Nanobody variants against an ABM domain-containing protein

The target is an ABM domain-containing protein from Actinomycetota.

Target sequence: MSKVYLFVAIDVKPGKREAFLEKIKVHGAHIRTEAGCESLEIFNDSQNENQVCVWEVWTNRALWDSHMTNAASAAWQKIAVEYVNGEKITVMNSI

Starting nanobody sequence, numbered sequentially along the chain: QVQLVESGGALVQPGGSLRLSCAASGFTFSKSITRWYRQAPGKEREWVATIPSRTGNTAYEDSVKGRFTISRDDARNTVYLQMNSLKPEDTAVYYCAKIDLDPGSPDWSQSWGQGTQVTVSS

All structures and binding changes described here come from computational prediction, not measurement.

The first step, Thr58Leu in CDR2, sharply reduces predicted binding. Thr58 only grazes the target's Thr69, and the leucine variant cannot be placed reliably on the target. So marginal a contact does not explain the loss. The starting design remains the current lead.

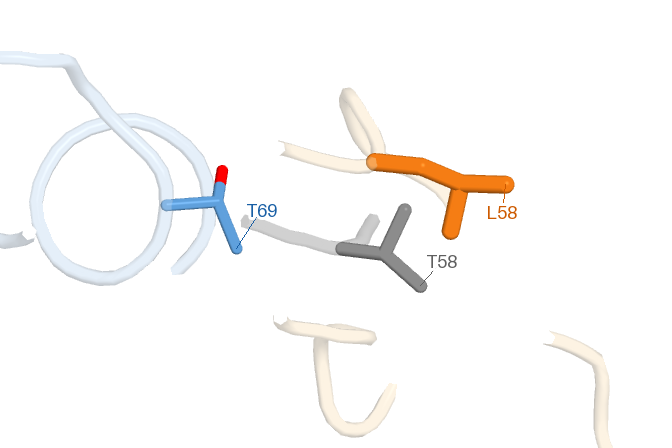
Thr58Leu beside target Thr69, with the old side chain in gray, the new one in orange and the target in blue. Each close-up shows one of several predicted models, with close polar atoms joined by dashes; some don't hold up in repeat predictions, and the text doesn't count them.

Next, Arg35His in CDR1 is paired with Ile99His in CDR3, and predicted affinity falls steeply. Arg35 lies against the target's Gln77 and forms a salt bridge with its Glu87, while Ile99 meets target Glu87 and Ile89. Histidine, shorter than arginine and more polar than isoleucine, may suit neither role, but the variant's binding mode is uncertain and the two effects cannot be separated.

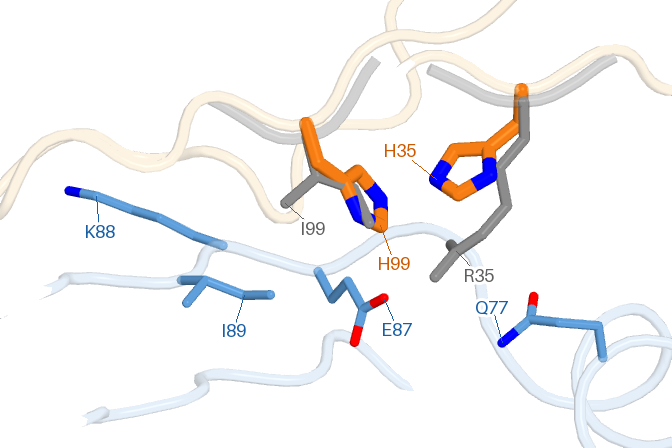
Arg35His and Ile99His laid onto the earlier pose, with target Gln77, Glu87, Lys88 and Ile89.

The CDR3 pair Ile99Val and Trp108Gly is predicted to be strongly deleterious. Valine shortens the side chain facing target Glu87 and Ile89, and glycine removes the ring resting on target Ala9 and Gln51. Lost packing is a plausible cause, although no dependable complex emerges to show it.

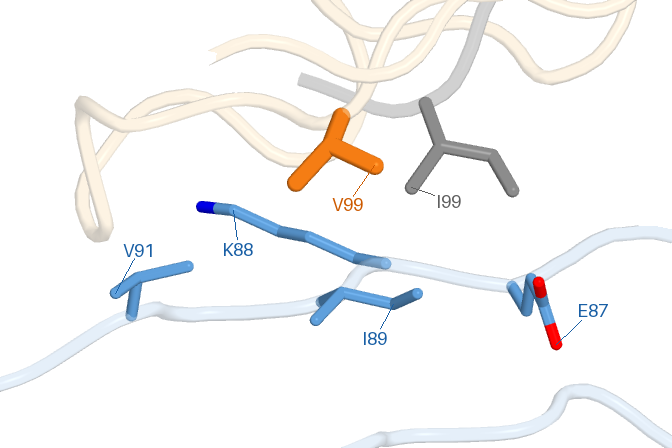
Ile99Val near target Glu87, Lys88, Ile89 and Val91.

With Ser109Trp, also in CDR3, predicted binding is greatly improved. The serine has no consistent partner, whereas tryptophan spreads across two target strands, touching Ala9, Ile10 and Asp11 on one and Gly86, Glu87 and Lys88 on the other. Its broad, flat ring probably buries backbone and side-chain surface that serine cannot reach.

Elsewhere in the binder, Gln110 gains a backbone-to-backbone hydrogen bond with target Glu87, Thr55 gains a hydrogen bond to target Asp65, and Trp108 settles against target Lys88, while Arg54 leaves target Arg61. This variant becomes the current lead.

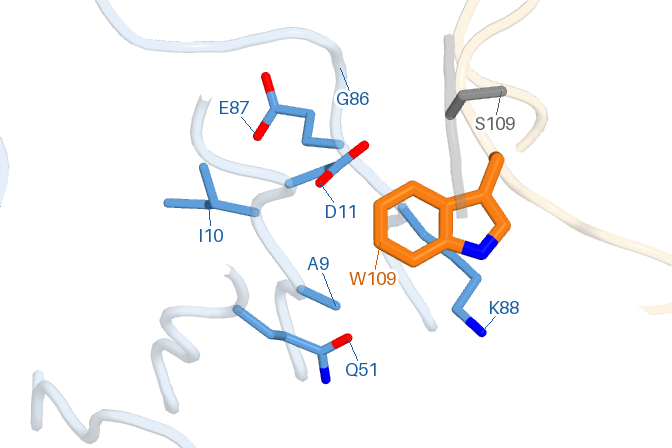
Ser109Trp, with the old binder laid onto the new pose, among target Ala9, Ile10, Asp11, Gln51, Gly86, Glu87 and Lys88.

On this background, Ile99Asn and Trp108Asp together cause a large fall in predicted affinity. Asn99 makes a hydrogen bond to target Glu87 in place of the isoleucine's packing against Glu87 and Ile89. Trp108 rests on target Lys88 and Thr90 in the current lead, but aspartate scarcely reaches the lysine. The new polar groups appear to be poor compensation for the nonpolar surface removed.

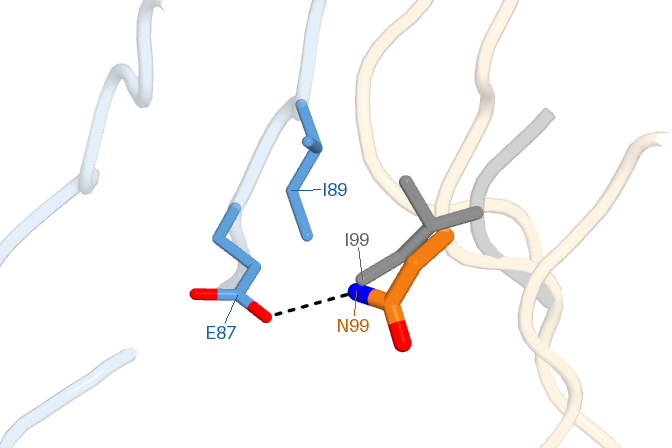
Ile99Asn beside target Glu87 and Ile89.

Gln110Arg, in CDR3, markedly reduces predicted binding. Glutamine sits against target Gly86, with its backbone hydrogen-bonded to that of target Glu87. Arginine keeps neither contact and merely brushes target Val84. Since both residues have the same backbone groups, the longer, charged side chain presumably shifts this segment away from the target strand.

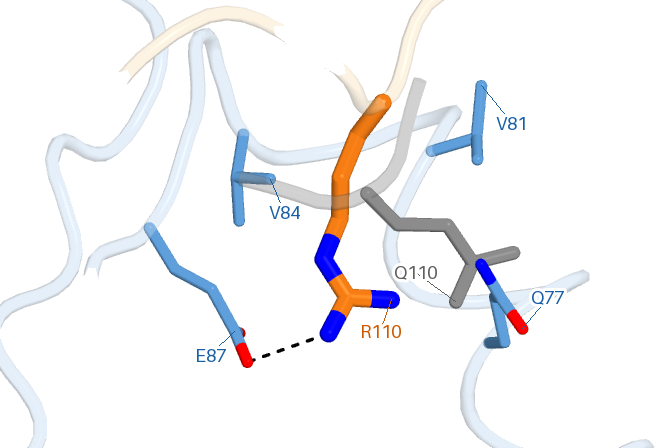
Gln110Arg, with the old binder laid onto the new pose, near target Gln77, Val81, Val84 and Glu87.

The next step, Pro52Ala in CDR2, is predicted to be highly deleterious. Proline fits against target Asp65, Met68 and Thr69 and makes a backbone hydrogen bond to target Arg61, while alanine retains only Asp65. The binder's Leu101 also loses target Trp64, Ile89 and Val91, which suggests that the nanobody sits differently. New hydrogen bonds from binder Arg35 and Tyr37 to target Gln77, and a salt bridge from binder Glu44 to target Lys13, do not make up the difference.

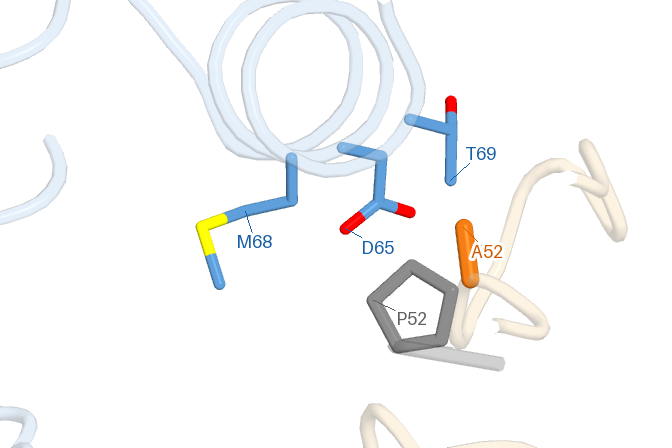
Pro52Ala beside target Asp65, Met68 and Thr69.

Predicted affinity falls sharply with Thr58Pro in CDR2. The threonine again has only a glancing contact with target Thr69, and the variant has no well-defined placement. The contacts offer no explanation, but as with leucine, the mutation may disturb the binder's own local structure.

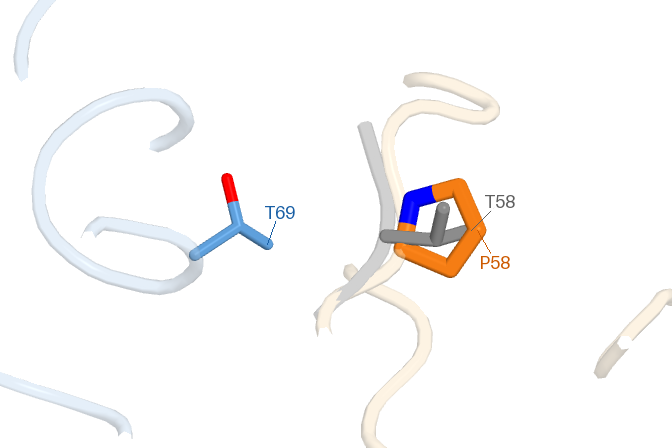
Thr58Pro near target Thr69.

Arg35Ser, in CDR1, leaves predicted binding greatly reduced. In the current lead the arginine lies against target Gln77, and the serine variant yields no trustworthy complex. Like histidine, serine lacks arginine's reach and dependable positive charge, both of which may matter near the target's acidic Glu87.

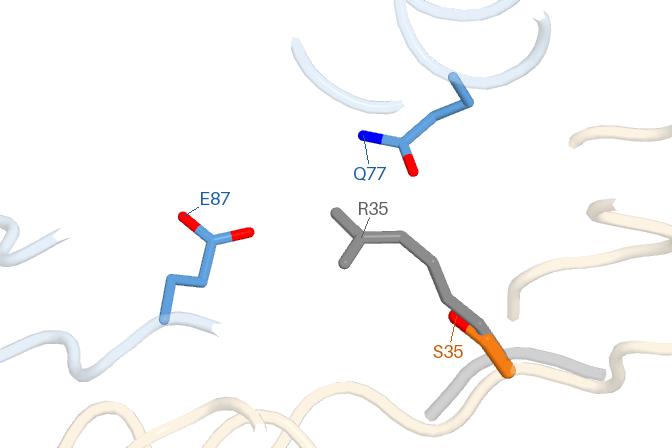
Arg35Ser laid onto the earlier pose, with target Gln77 and Glu87.

The CDR2 mutation Thr55Ser brings a steep fall in predicted affinity. Serine still touches target Asp65 but loses the threonine's hydrogen bond to it, and binder Arg54 returns to target Arg61. Both side chains carry a hydroxyl, so threonine's extra methyl group may help to aim it at the carboxylate.

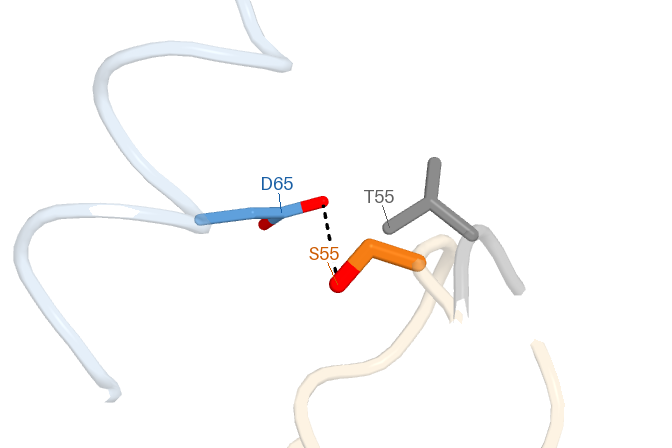
Thr55Ser beside target Asp65.

Combining Ile33Leu in CDR1 with Asn57Asp in CDR2 is predicted to be strongly deleterious. Ile33 contacts target Trp64 and Met68, whereas leucine reaches only Met68. Asn57 touches target Asp65 and Thr69 and hydrogen-bonds to the Asp65 backbone, whereas aspartate keeps only Thr69. Binder Arg54 again meets target Arg61. Aspartate lacks the amide donor and may be repelled by Asp65, but either mutation could account for the loss.

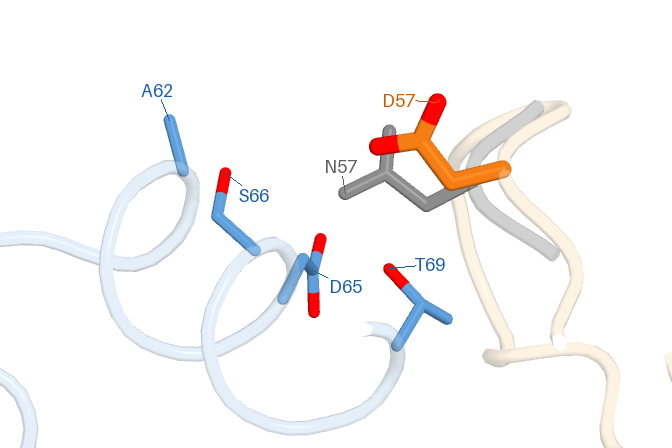
Asn57Asp among target Ala62, Asp65, Ser66 and Thr69.

When Thr58Asn in CDR2 accompanies Leu101Arg in CDR3, predicted binding is severely reduced. Thr58 hardly meets target Thr69, but Leu101 occupies a hydrophobic patch formed by target Trp64, Ile89 and Val91, where a charge would probably be costly to bury. The variant cannot be positioned with confidence, and because other mutations of Thr58 are damaging alone, the arginine cannot be singled out.

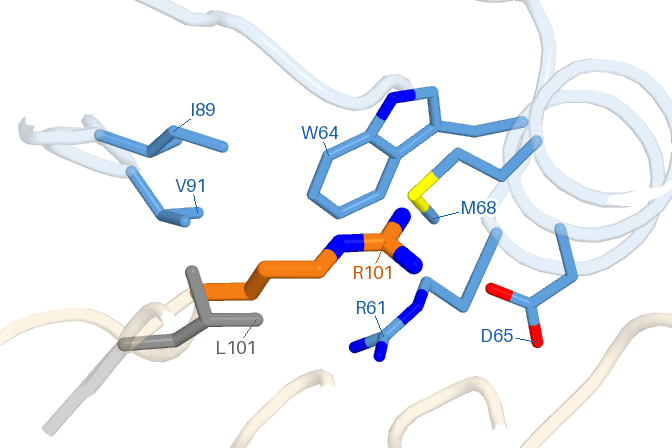
Leu101Arg laid onto the earlier pose, with target Arg61, Trp64, Asp65, Met68, Ile89 and Val91.

Thr58Tyr, in CDR2, makes predicted affinity fall far below that of the current lead. No reliable complex results, and threonine's faint contact with target Thr69 cannot account for this. Leucine, proline, asparagine and tyrosine all lack its small, beta-branched shape, which may support the conformation of CDR2.

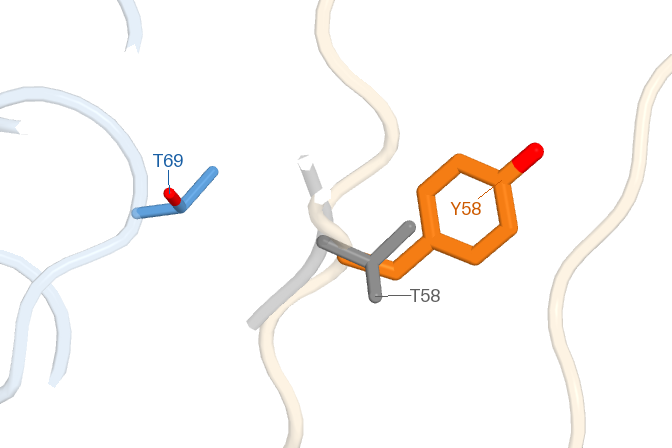
Thr58Tyr near target Thr69.

Ile99Met, in CDR3, is predicted to be deleterious. Methionine stays against target Glu87 but exchanges packing with target Ile89 for a backbone-to-backbone hydrogen bond. Binder Leu101 also bonds to the Ile89 backbone, while losing its packing against target Trp64, Ile89 and Val91, and binder Arg35 gains a hydrogen bond to target Gln77. The added hydrogen bonds seem to be worth less than the hydrophobic fit obtained with isoleucine. The current lead still carries only Ser109Trp.

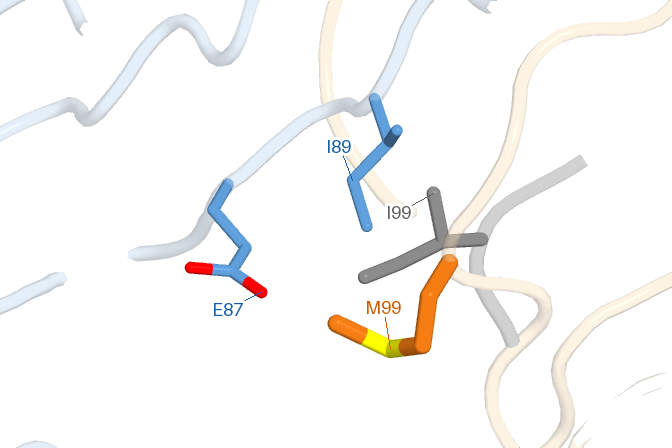
Ile99Met beside target Glu87 and Ile89.

With Lys31Asp in CDR1, predicted affinity rises. The lysine has no lasting contact with the target, whereas aspartate forms a salt bridge with target Arg61. Reversing the charge probably helps by giving this helical arginine a complementary partner. The mutation joins Ser109Trp in the current lead.

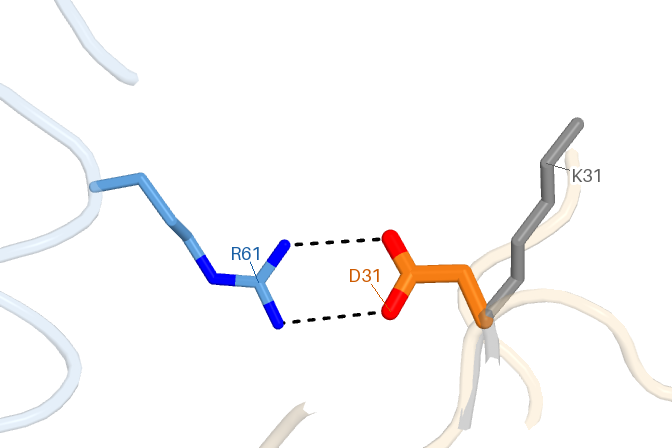
Lys31Asp beside target Arg61.

A step combining Pro52Leu in CDR2 with Trp108Gly in CDR3 is predicted to be beneficial. Leucine loses proline's backbone hydrogen bond to target Arg61 but, unlike alanine, preserves the packing against target Asp65, Met68 and Thr69. Trp108 by now only skims target Lys88, so its ring may be dispensable, and glycine lightly touches target Glu87, Lys88 and Ile89.

Binder Ser53 and Thr55 lose their hydrogen bonds to target Asp65, with Thr55 resting against it instead, and binder Arg54 moves against the like-charged target Arg61. These contacts do not readily explain the gain, and neither mutation can be credited alone. Both are kept.

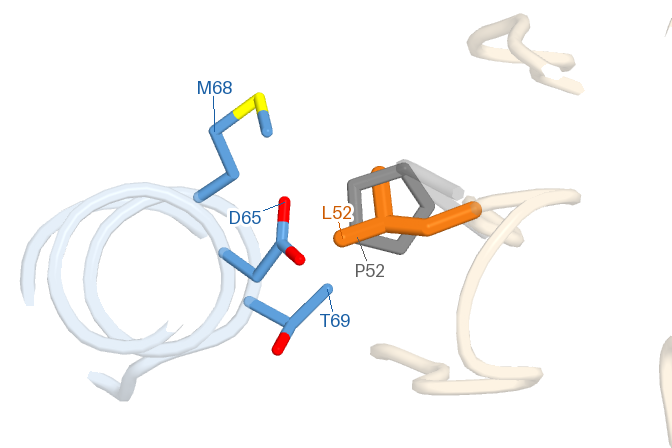
Pro52Leu beside target Asp65, Met68 and Thr69.

The best design overall carries Lys31Asp, Pro52Leu, Trp108Gly and Ser109Trp. Its interface is modelled with confidence, and its predicted binding is greatly improved over the start.

Final sequence: QVQLVESGGALVQPGGSLRLSCAASGFTFSDSITRWYRQAPGKEREWVATILSRTGNTAYEDSVKGRFTISRDDARNTVYLQMNSLKPEDTAVYYCAKIDLDPGSPDGWQSWGQGTQVTVSS

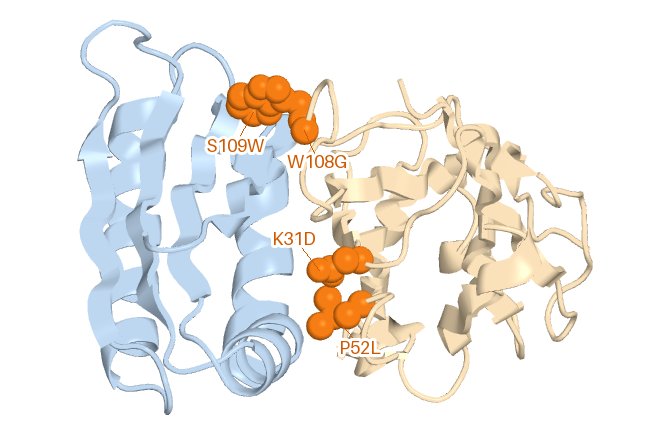
The whole final complex, with the target in pale blue, the binder in pale orange and the side chains that differ from the start as orange spheres.

The predictions favor a binder that covers the target's strands with nonpolar CDR3 side chains: tryptophan at 109 across target Ala9, Asp11 and Gly86 to Lys88, isoleucine at 99 against target Glu87 and Ile89, and leucine at 101 on target Trp64, Ile89 and Val91. Beside them, binder Gln110 pairs its backbone with that of target Glu87.

Along the target's helices, they favor an acidic residue at binder position 31 opposite Arg61, arginine at 35 reaching Gln77 and nearby Glu87, and enough nonpolar bulk at 52 to span Asp65, Met68 and Thr69. The binder's threonines at 55 and 58 are best retained. Its framework residues Tyr37, Arg45, Trp47 and Glu61 cover the target from Ala74 to Val81, although no step tests them. The changes to avoid are small side chains at 35 or 52, arginine at 110, and mutations that gain polar contacts at the expense of hydrophobic packing around 99 and 101.